# Tuning a minibinder against a SET domain-containing protein from Cyanophyceae

Target sequence: MIEVKKILNKGRGIIATQDIPKGTLLEVAPVEIFPFEQKQSISETEVFKYYFVQLSEYGKSKDVKRYLIFGLASLCNHEKKPNARVEWIENEIGLWSHLIALKDINKGEEVTLFYTNIDEYINADKFV

Starting minibinder, 89 residues: GRVKLLLDPDATPDEFYVWISMVFSEMKDRLSDETLEQIKKISAALQKSPEMREKGNAVYQEFARAHPDGEVTVQEVADFVRALYRLVQ

In silico complex, binder last:
């Protein structure tokens, strides 16, 4: 249903390969949590471009966990009005991400997310 | 002061849930610490409860209909957040 493509002036992104109805589960992927004490190490690597945060935790840097999705969701670009979202699901195996369509997505459309931590990337543009 | 927010009177519950992150990001420098903590607690409740997403979305849709141009005061947003916070407790 989705694939990685190079997107002009945005690097890589995720593209719908078919029409996708809203509510469709696009991907289930395992998640690794990076605790606060690893934050500095992660920030010094390219990994900082791909982790997620949860809003319920965000705003207190020492308490904020970093969630790395081992899946295509990590390559979705940010939009202020996105067409997809991530849900965090824990079961007996571990933590999983569910990438879910927020609205109908046409074939060839980019699949996008709202990043809770978008302000971290705006400031980081000065370093990239 | 007044701000312009993306409001959708026809939002689905999941669109409302995502909108919570947008309002936090866009208004964190204008809202009180108390209101920002309320948004975080609302987000935690919505994450756990599809039923709460439905209930909160109904209140959000009414707020969106009351402000069709998306222009709201900081106080109006704070009052709306407080109403959502009381709902999810």

The site on this SET domain-containing protein combines nonpolar side chains, including Leu55, Tyr58, Leu102 and Phe114, with charged ones, including Lys80, Arg85, Glu87 and Asp119. The binder meets it mainly through helices 1 and 2.

All structures and binding changes here are computed by a model that scores predicted interfaces, and none is measured. Every mutation is in the binder, and each variant is compared with the current lead, the best design so far.

## 1. Position 43

Aspartate in place of Ser43 is predicted to improve binding. Both side chains rest against target Leu55 from helix 2, but aspartate adds a hydrogen bond to the backbone of target Ser56. A carboxylate is a good hydrogen-bond acceptor, although this comparison does not establish that the bond causes the gain. The variant becomes the current lead.

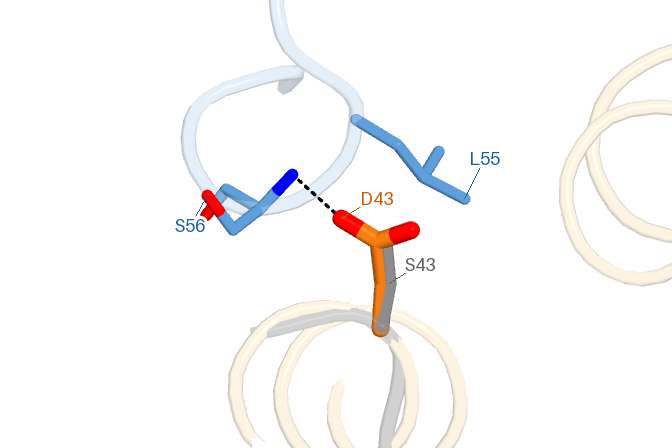
Aspartate in place of Ser43 near target Leu55 and Ser56, with the old side chain gray, the new one orange and target residues blue. These views use one predicted model apiece and draw its polar contacts as dashes; the description keeps to bonds found in a majority of the models.

## 2. Position 43

Alanine in place of Asp43 leaves the score about level. It keeps the contact with target Leu55 and loses the hydrogen bond to Ser56. That bond therefore seems dispensable, and the contacts do not explain why serine fares worse. The current lead keeps Asp43.

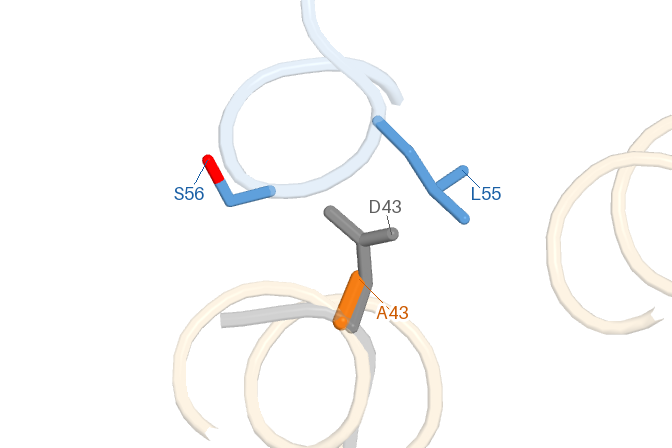
Alanine in place of Asp43, with target Leu55 and Ser56.

## 3. Positions 26 and 43

With tyrosine in place of Glu26 and valine in place of Asp43, the variant is far inferior by the score. In the current lead, Glu26 on helix 1 forms a salt bridge with target Lys80, and Asp43 bonds to target Ser56. Neither replacement offers a carboxylate, which may matter, but the model cannot place this variant reliably and the two effects cannot be separated.

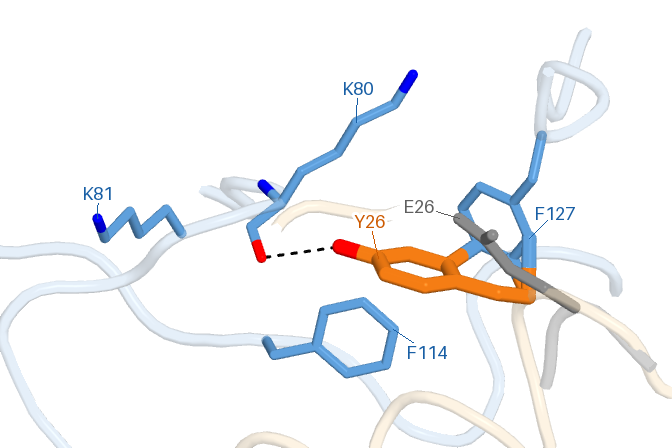
Tyrosine in place of Glu26, with target Lys80, Lys81, Phe114 and Phe127.

## 4. Positions 15 and 43

Tyrosine in place of Glu15, together with glutamine in place of Asp43, is predicted to impair binding severely. Glu15 on helix 1 only grazes target Leu102 and Lys103, while Asp43 meets target Leu55 and Ser56. Both mutations add bulk and remove negative charge. With no trustworthy bound structure, the cause remains open.

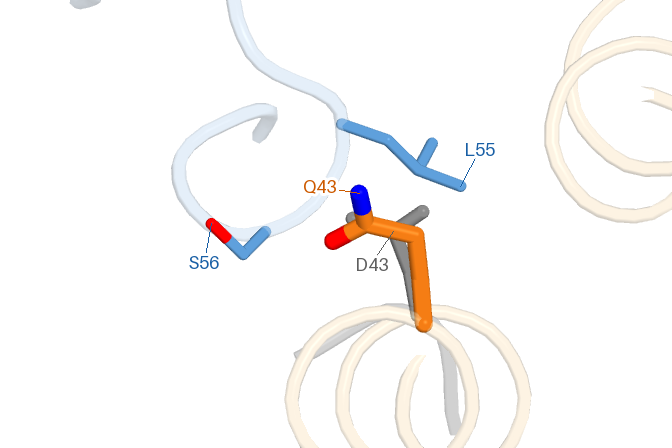
Glutamine in place of Asp43, with target Leu55 and Ser56.

## 5. Position 21

Leucine in place of Ser21 is inferior by the score. Serine, on helix 1, lies against target Phe114, and leucine reaches target Leu55 as well. Extra nonpolar contact often helps, so the contacts alone do not explain this loss.

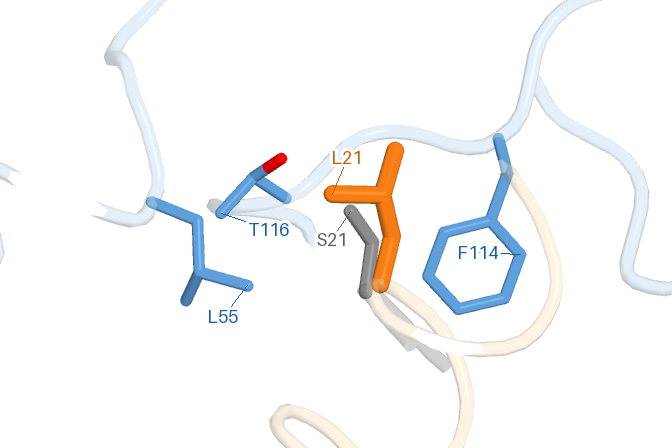
Leucine in place of Ser21, with target Leu55, Phe114 and Thr116.

## 6. Position 21

Glutamate in place of Ser21 is predicted to impair binding. It retains the contact with target Phe114 and adds a hydrogen bond to Thr116. Fitting a larger, charged group beside an aromatic ring may cost more than that bond returns.

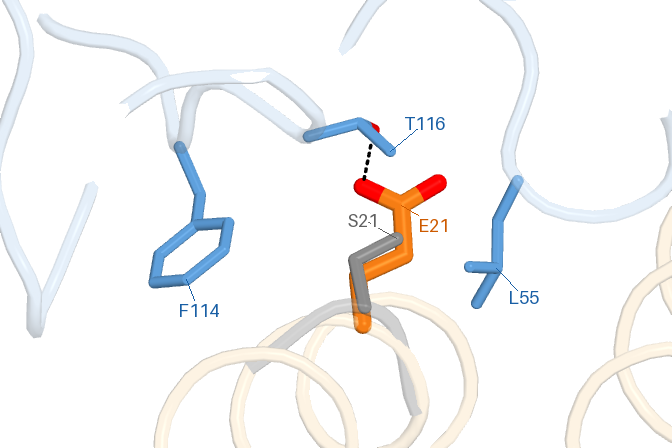
Glutamate in place of Ser21, with target Leu55, Phe114 and Thr116.

## 7. Position 21

Putting valine in place of Ser21 gives an inferior score. Valine touches target Leu55 and Thr116 in addition to Phe114. Three larger residues have now gained contacts and lost ground, suggesting that the current lead has little room here. Ser21 stays.

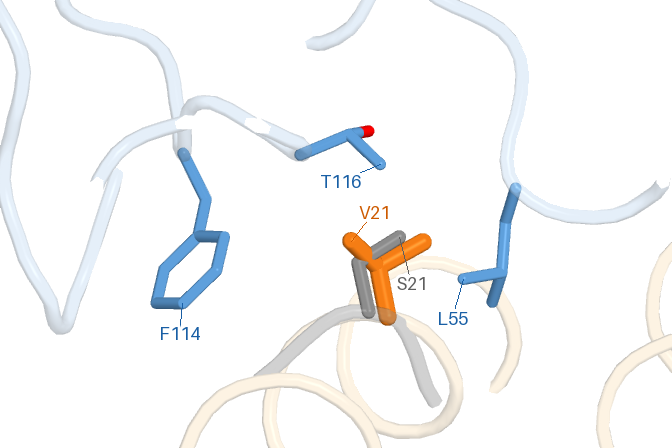
Valine in place of Ser21, with target Leu55, Phe114 and Thr116.

## 8. Positions 14 and 18

Leucine in place of Asp14 and arginine in place of Val18 are together predicted to impair binding greatly. On helix 1 of the current lead, Asp14 forms a salt bridge with target Arg85, and Val18 nestles among target Pro82, Arg85 and Leu102. Removing the acid while bringing a long, positive side chain toward Arg85 could cause repulsion and crowding. This is only an inference, since the variant has no dependable modelled complex.

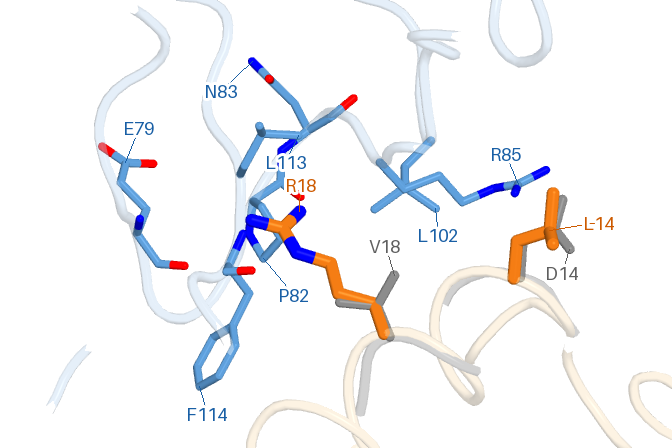
Leucine in place of Asp14 and arginine in place of Val18, overlaid on the earlier design's pose, with target Glu79, Pro82, Asn83, Arg85, Leu102, Leu113 and Phe114.

## 9. Position 33

Phenylalanine in place of Asp33 makes little difference to predicted binding. The aspartate on helix 2 touches target Lys60 and forms a salt bridge with it, whereas the ring finds no lasting partner. The bridge seems to contribute little, as is common when water competes for the charges. Asp33 is retained.

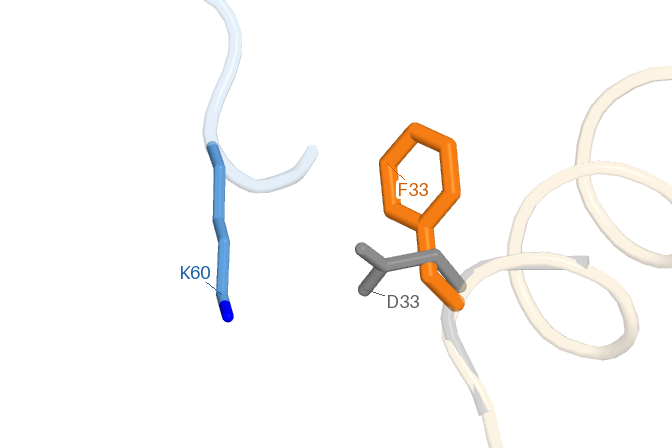
Phenylalanine in place of Asp33, with target Lys60.

## 10. Positions 24 and 40

With tyrosine in place of Phe24 and phenylalanine in place of Lys40, the variant is far superior by the score. On helix 1, Tyr24 keeps the old ring's contacts with target Leu55 and Tyr58 and also reaches Thr116. On helix 2, Lys40 touches target Ser56 and hydrogen-bonds to the Tyr58 backbone, while Phe40 instead lies against target Leu55, Tyr58 and Gly59.

Elsewhere, binder Ser21 gains a hydrogen bond to target Thr116, and binder Asp43 settles against target Ser56. Binder Val18 loses its contact with target Pro82, and binder Asp33 its bridge to target Lys60. Two rings covering one nonpolar patch could explain the gain, but neither mutation can be credited alone. Both enter the current lead.

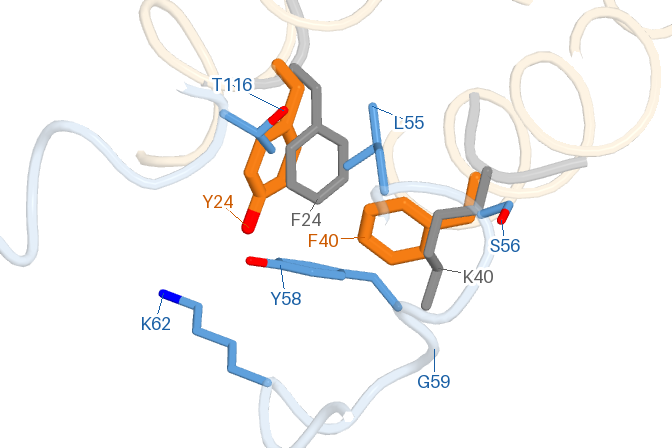
Tyrosine in place of Phe24 and phenylalanine in place of Lys40, with target Leu55, Ser56, Tyr58, Gly59, Lys62 and Thr116.

## 11. Position 14

Glutamate in place of Asp14 scores about the same. The longer acid still touches target Arg85 but no longer forms the salt bridge, which suggests that this pairing is not essential. The current lead keeps Asp14.

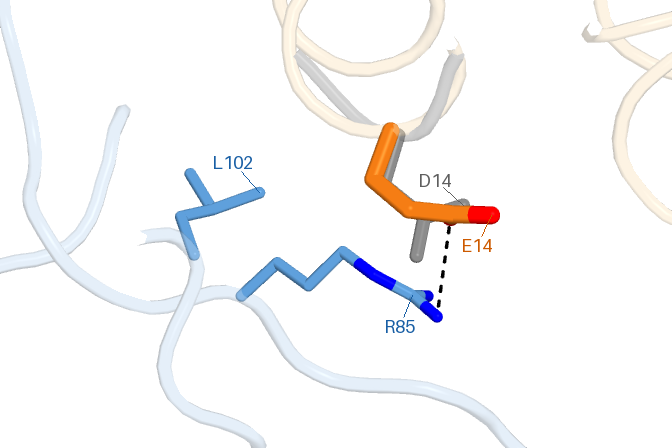
Glutamate in place of Asp14, with target Arg85 and Leu102.

## 12. Position 22

Tyrosine in place of Met22 is predicted to improve binding. Methionine on helix 1 contacts only target Phe114, while tyrosine spans Phe114 and Lys80. A broad ring plausibly suits both the aromatic neighbor and the lysine's hydrocarbon stem. Binder Glu15 also closes onto target Leu102, and binder Val18 regains target Pro82. Tyr22 is carried forward.

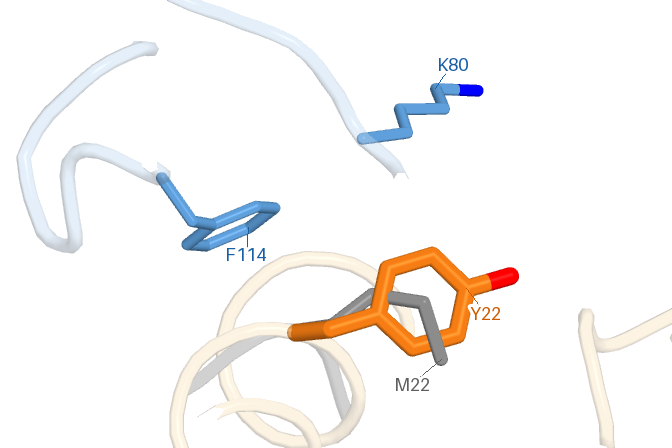
Tyrosine in place of Met22, with target Lys80 and Phe114.

## 13. Positions 15 and 26

Combining leucine in place of Glu15 with lysine in place of Glu26 gives a far inferior score. Leu15 still touches target Leu102 but cannot make the salt bridge that Glu15 now forms with target Lys103. Lys26 loses the bridge to target Lys80 and has no consistent contact.

Binder Tyr22 also parts from target Lys80, and binder Arg53 from target Glu87, although binder Val18 gains target Phe114. Poorer charge matching with the target's lysines is a likely cause, but each mutation's share is unknown.

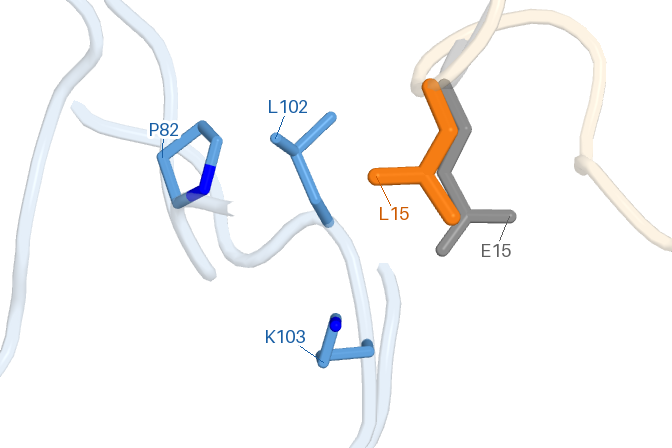
Leucine in place of Glu15, with target Pro82, Leu102 and Lys103.

## 14. Position 21

Asparagine in place of Ser21 leaves predicted binding essentially unchanged. It preserves the contact with target Phe114 and the hydrogen bond to Thr116, and also touches Leu55. A compact amide can apparently do the hydroxyl's job, but it brings no advantage, so Ser21 remains.

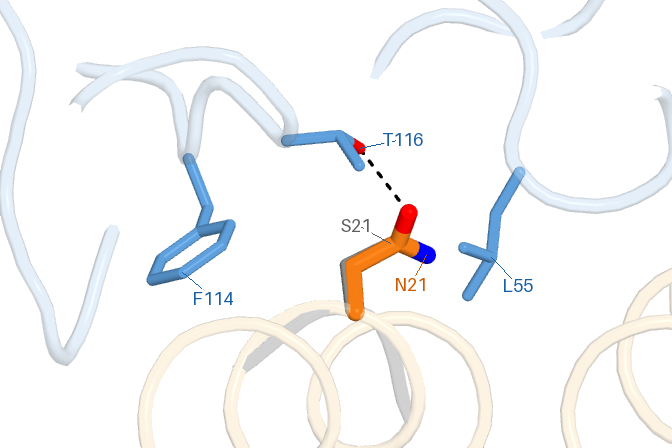
Asparagine in place of Ser21, with target Leu55, Phe114 and Thr116.

## 15. Positions 17 and 22

Histidine in place of Tyr17, paired with phenylalanine in place of Tyr22, is inferior by the score. Position 17 on helix 1 makes no persistent target contact with either residue, and Phe22 still meets target Lys80 and Phe114. On helix 3, binder Arg53 loses its salt bridge to target Glu87 but also escapes the like charge of Arg85. The direct contacts do not explain the decline, which could reflect the missing hydroxyl at 22 or an indirect effect of His17.

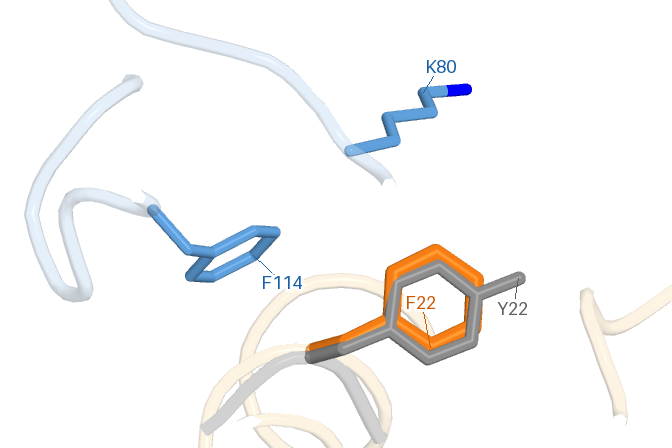
Phenylalanine in place of Tyr22, with target Lys80 and Phe114.

## 16. Position 21

Leucine in place of Ser21, this time alongside Tyr22, Tyr24 and Phe40, scores on a par with the current lead. It keeps target Phe114 and gains Leu55, but gives up the hydrogen bond to target Thr116, with which binder Tyr24 also loses touch. The same mutation is inferior in variant 5, so its effect depends on the surrounding sequence. Ser21 is kept.

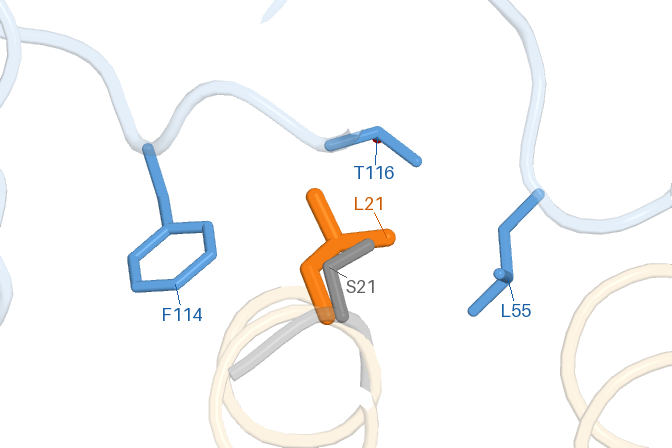
Leucine in place of Ser21, with target Leu55, Phe114 and Thr116.

## 17. Position 40

With threonine in place of Phe40, predicted binding holds steady. Threonine still touches target Leu55 and Tyr58, though not Gly59. Binder Lys28 gains packing against target Asp119, while binder Leu6 and Tyr24 lose target Lys81 and Thr116, respectively. A ring at 40 thus appears unnecessary, which weakens the two-ring reading of variant 10. Phe40 stays in the current lead.

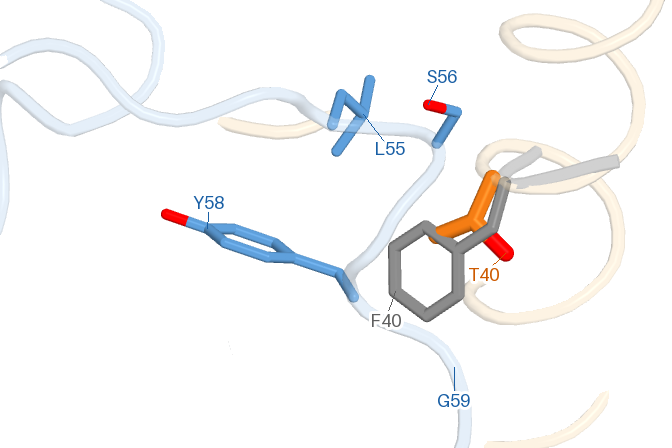
Threonine in place of Phe40, with target Leu55, Ser56, Tyr58 and Gly59.

## 18. Position 28

Threonine in place of Lys28 is neutral by the score. This loop position loses its salt bridge to target Asp119 and finds no stable substitute. Binder Tyr24 meanwhile trades its contact with target Thr116 for a hydrogen bond to target Lys62. The bridge may be worth little, or the new bond may offset its loss. The mutation is not adopted.

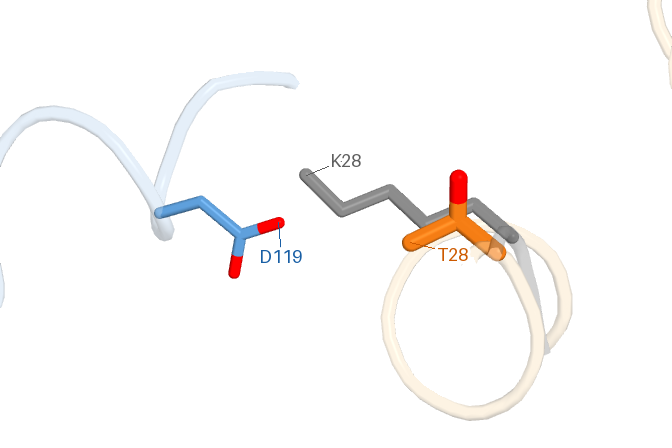
Threonine in place of Lys28, with target Asp119.

## The resulting design

The best design overall is variant 12, which is far superior to the start by the score and has a confidently predicted interface. It carries tyrosine in place of Met22, tyrosine in place of Phe24, phenylalanine in place of Lys40 and aspartate in place of Ser43.

Final sequence: GRVKLLLDPDATPDEFYVWISYVYSEMKDRLSDETLEQIFKIDAALQKSPEMREKGNAVYQEFARAHPDGEVTVQEVADFVRALYRLVQ

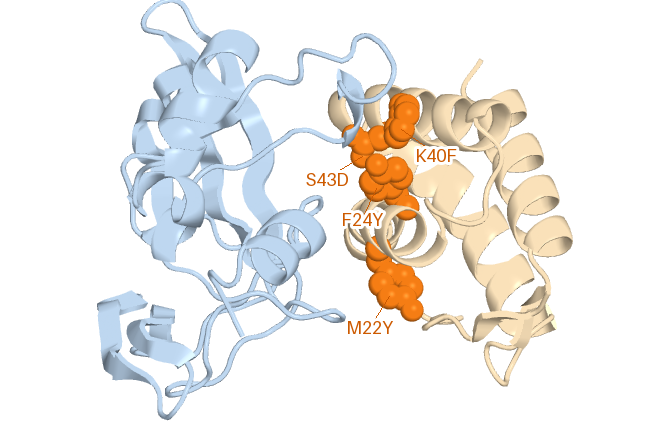
The whole final complex, with the target pale blue, the binder pale orange and side chains that differ from the start as orange spheres.

## What this target wants from a binder

The predictions favor covering two patches. At target Leu55 and Tyr58, they favor binder Tyr24 together with an uncharged residue at 40 that touches both, whether phenylalanine or threonine. Aspartate or alanine serves nearby at 43. At target Phe114 and Lys80, they prefer tyrosine to methionine at binder position 22. A small hydrogen-bonding residue is the safest choice at 21, where no replacement tested surpasses serine.

Around these patches, the predictions support keeping binder Glu15 and Glu26 opposite target Lys103 and Lys80, with an acid at 14 and a compact nonpolar residue at 18 beside target Arg85. That evidence comes mostly from paired mutations, as does the case for keeping binder Tyr17. The salt bridges from binder positions 14, 28 and 33 can each be lost with little predicted effect.

The changes to avoid are those that strip acids from the binder while adding bulk or positive charge, especially opposite the target's lysines and Arg85, since these accompany the largest predicted losses in binding.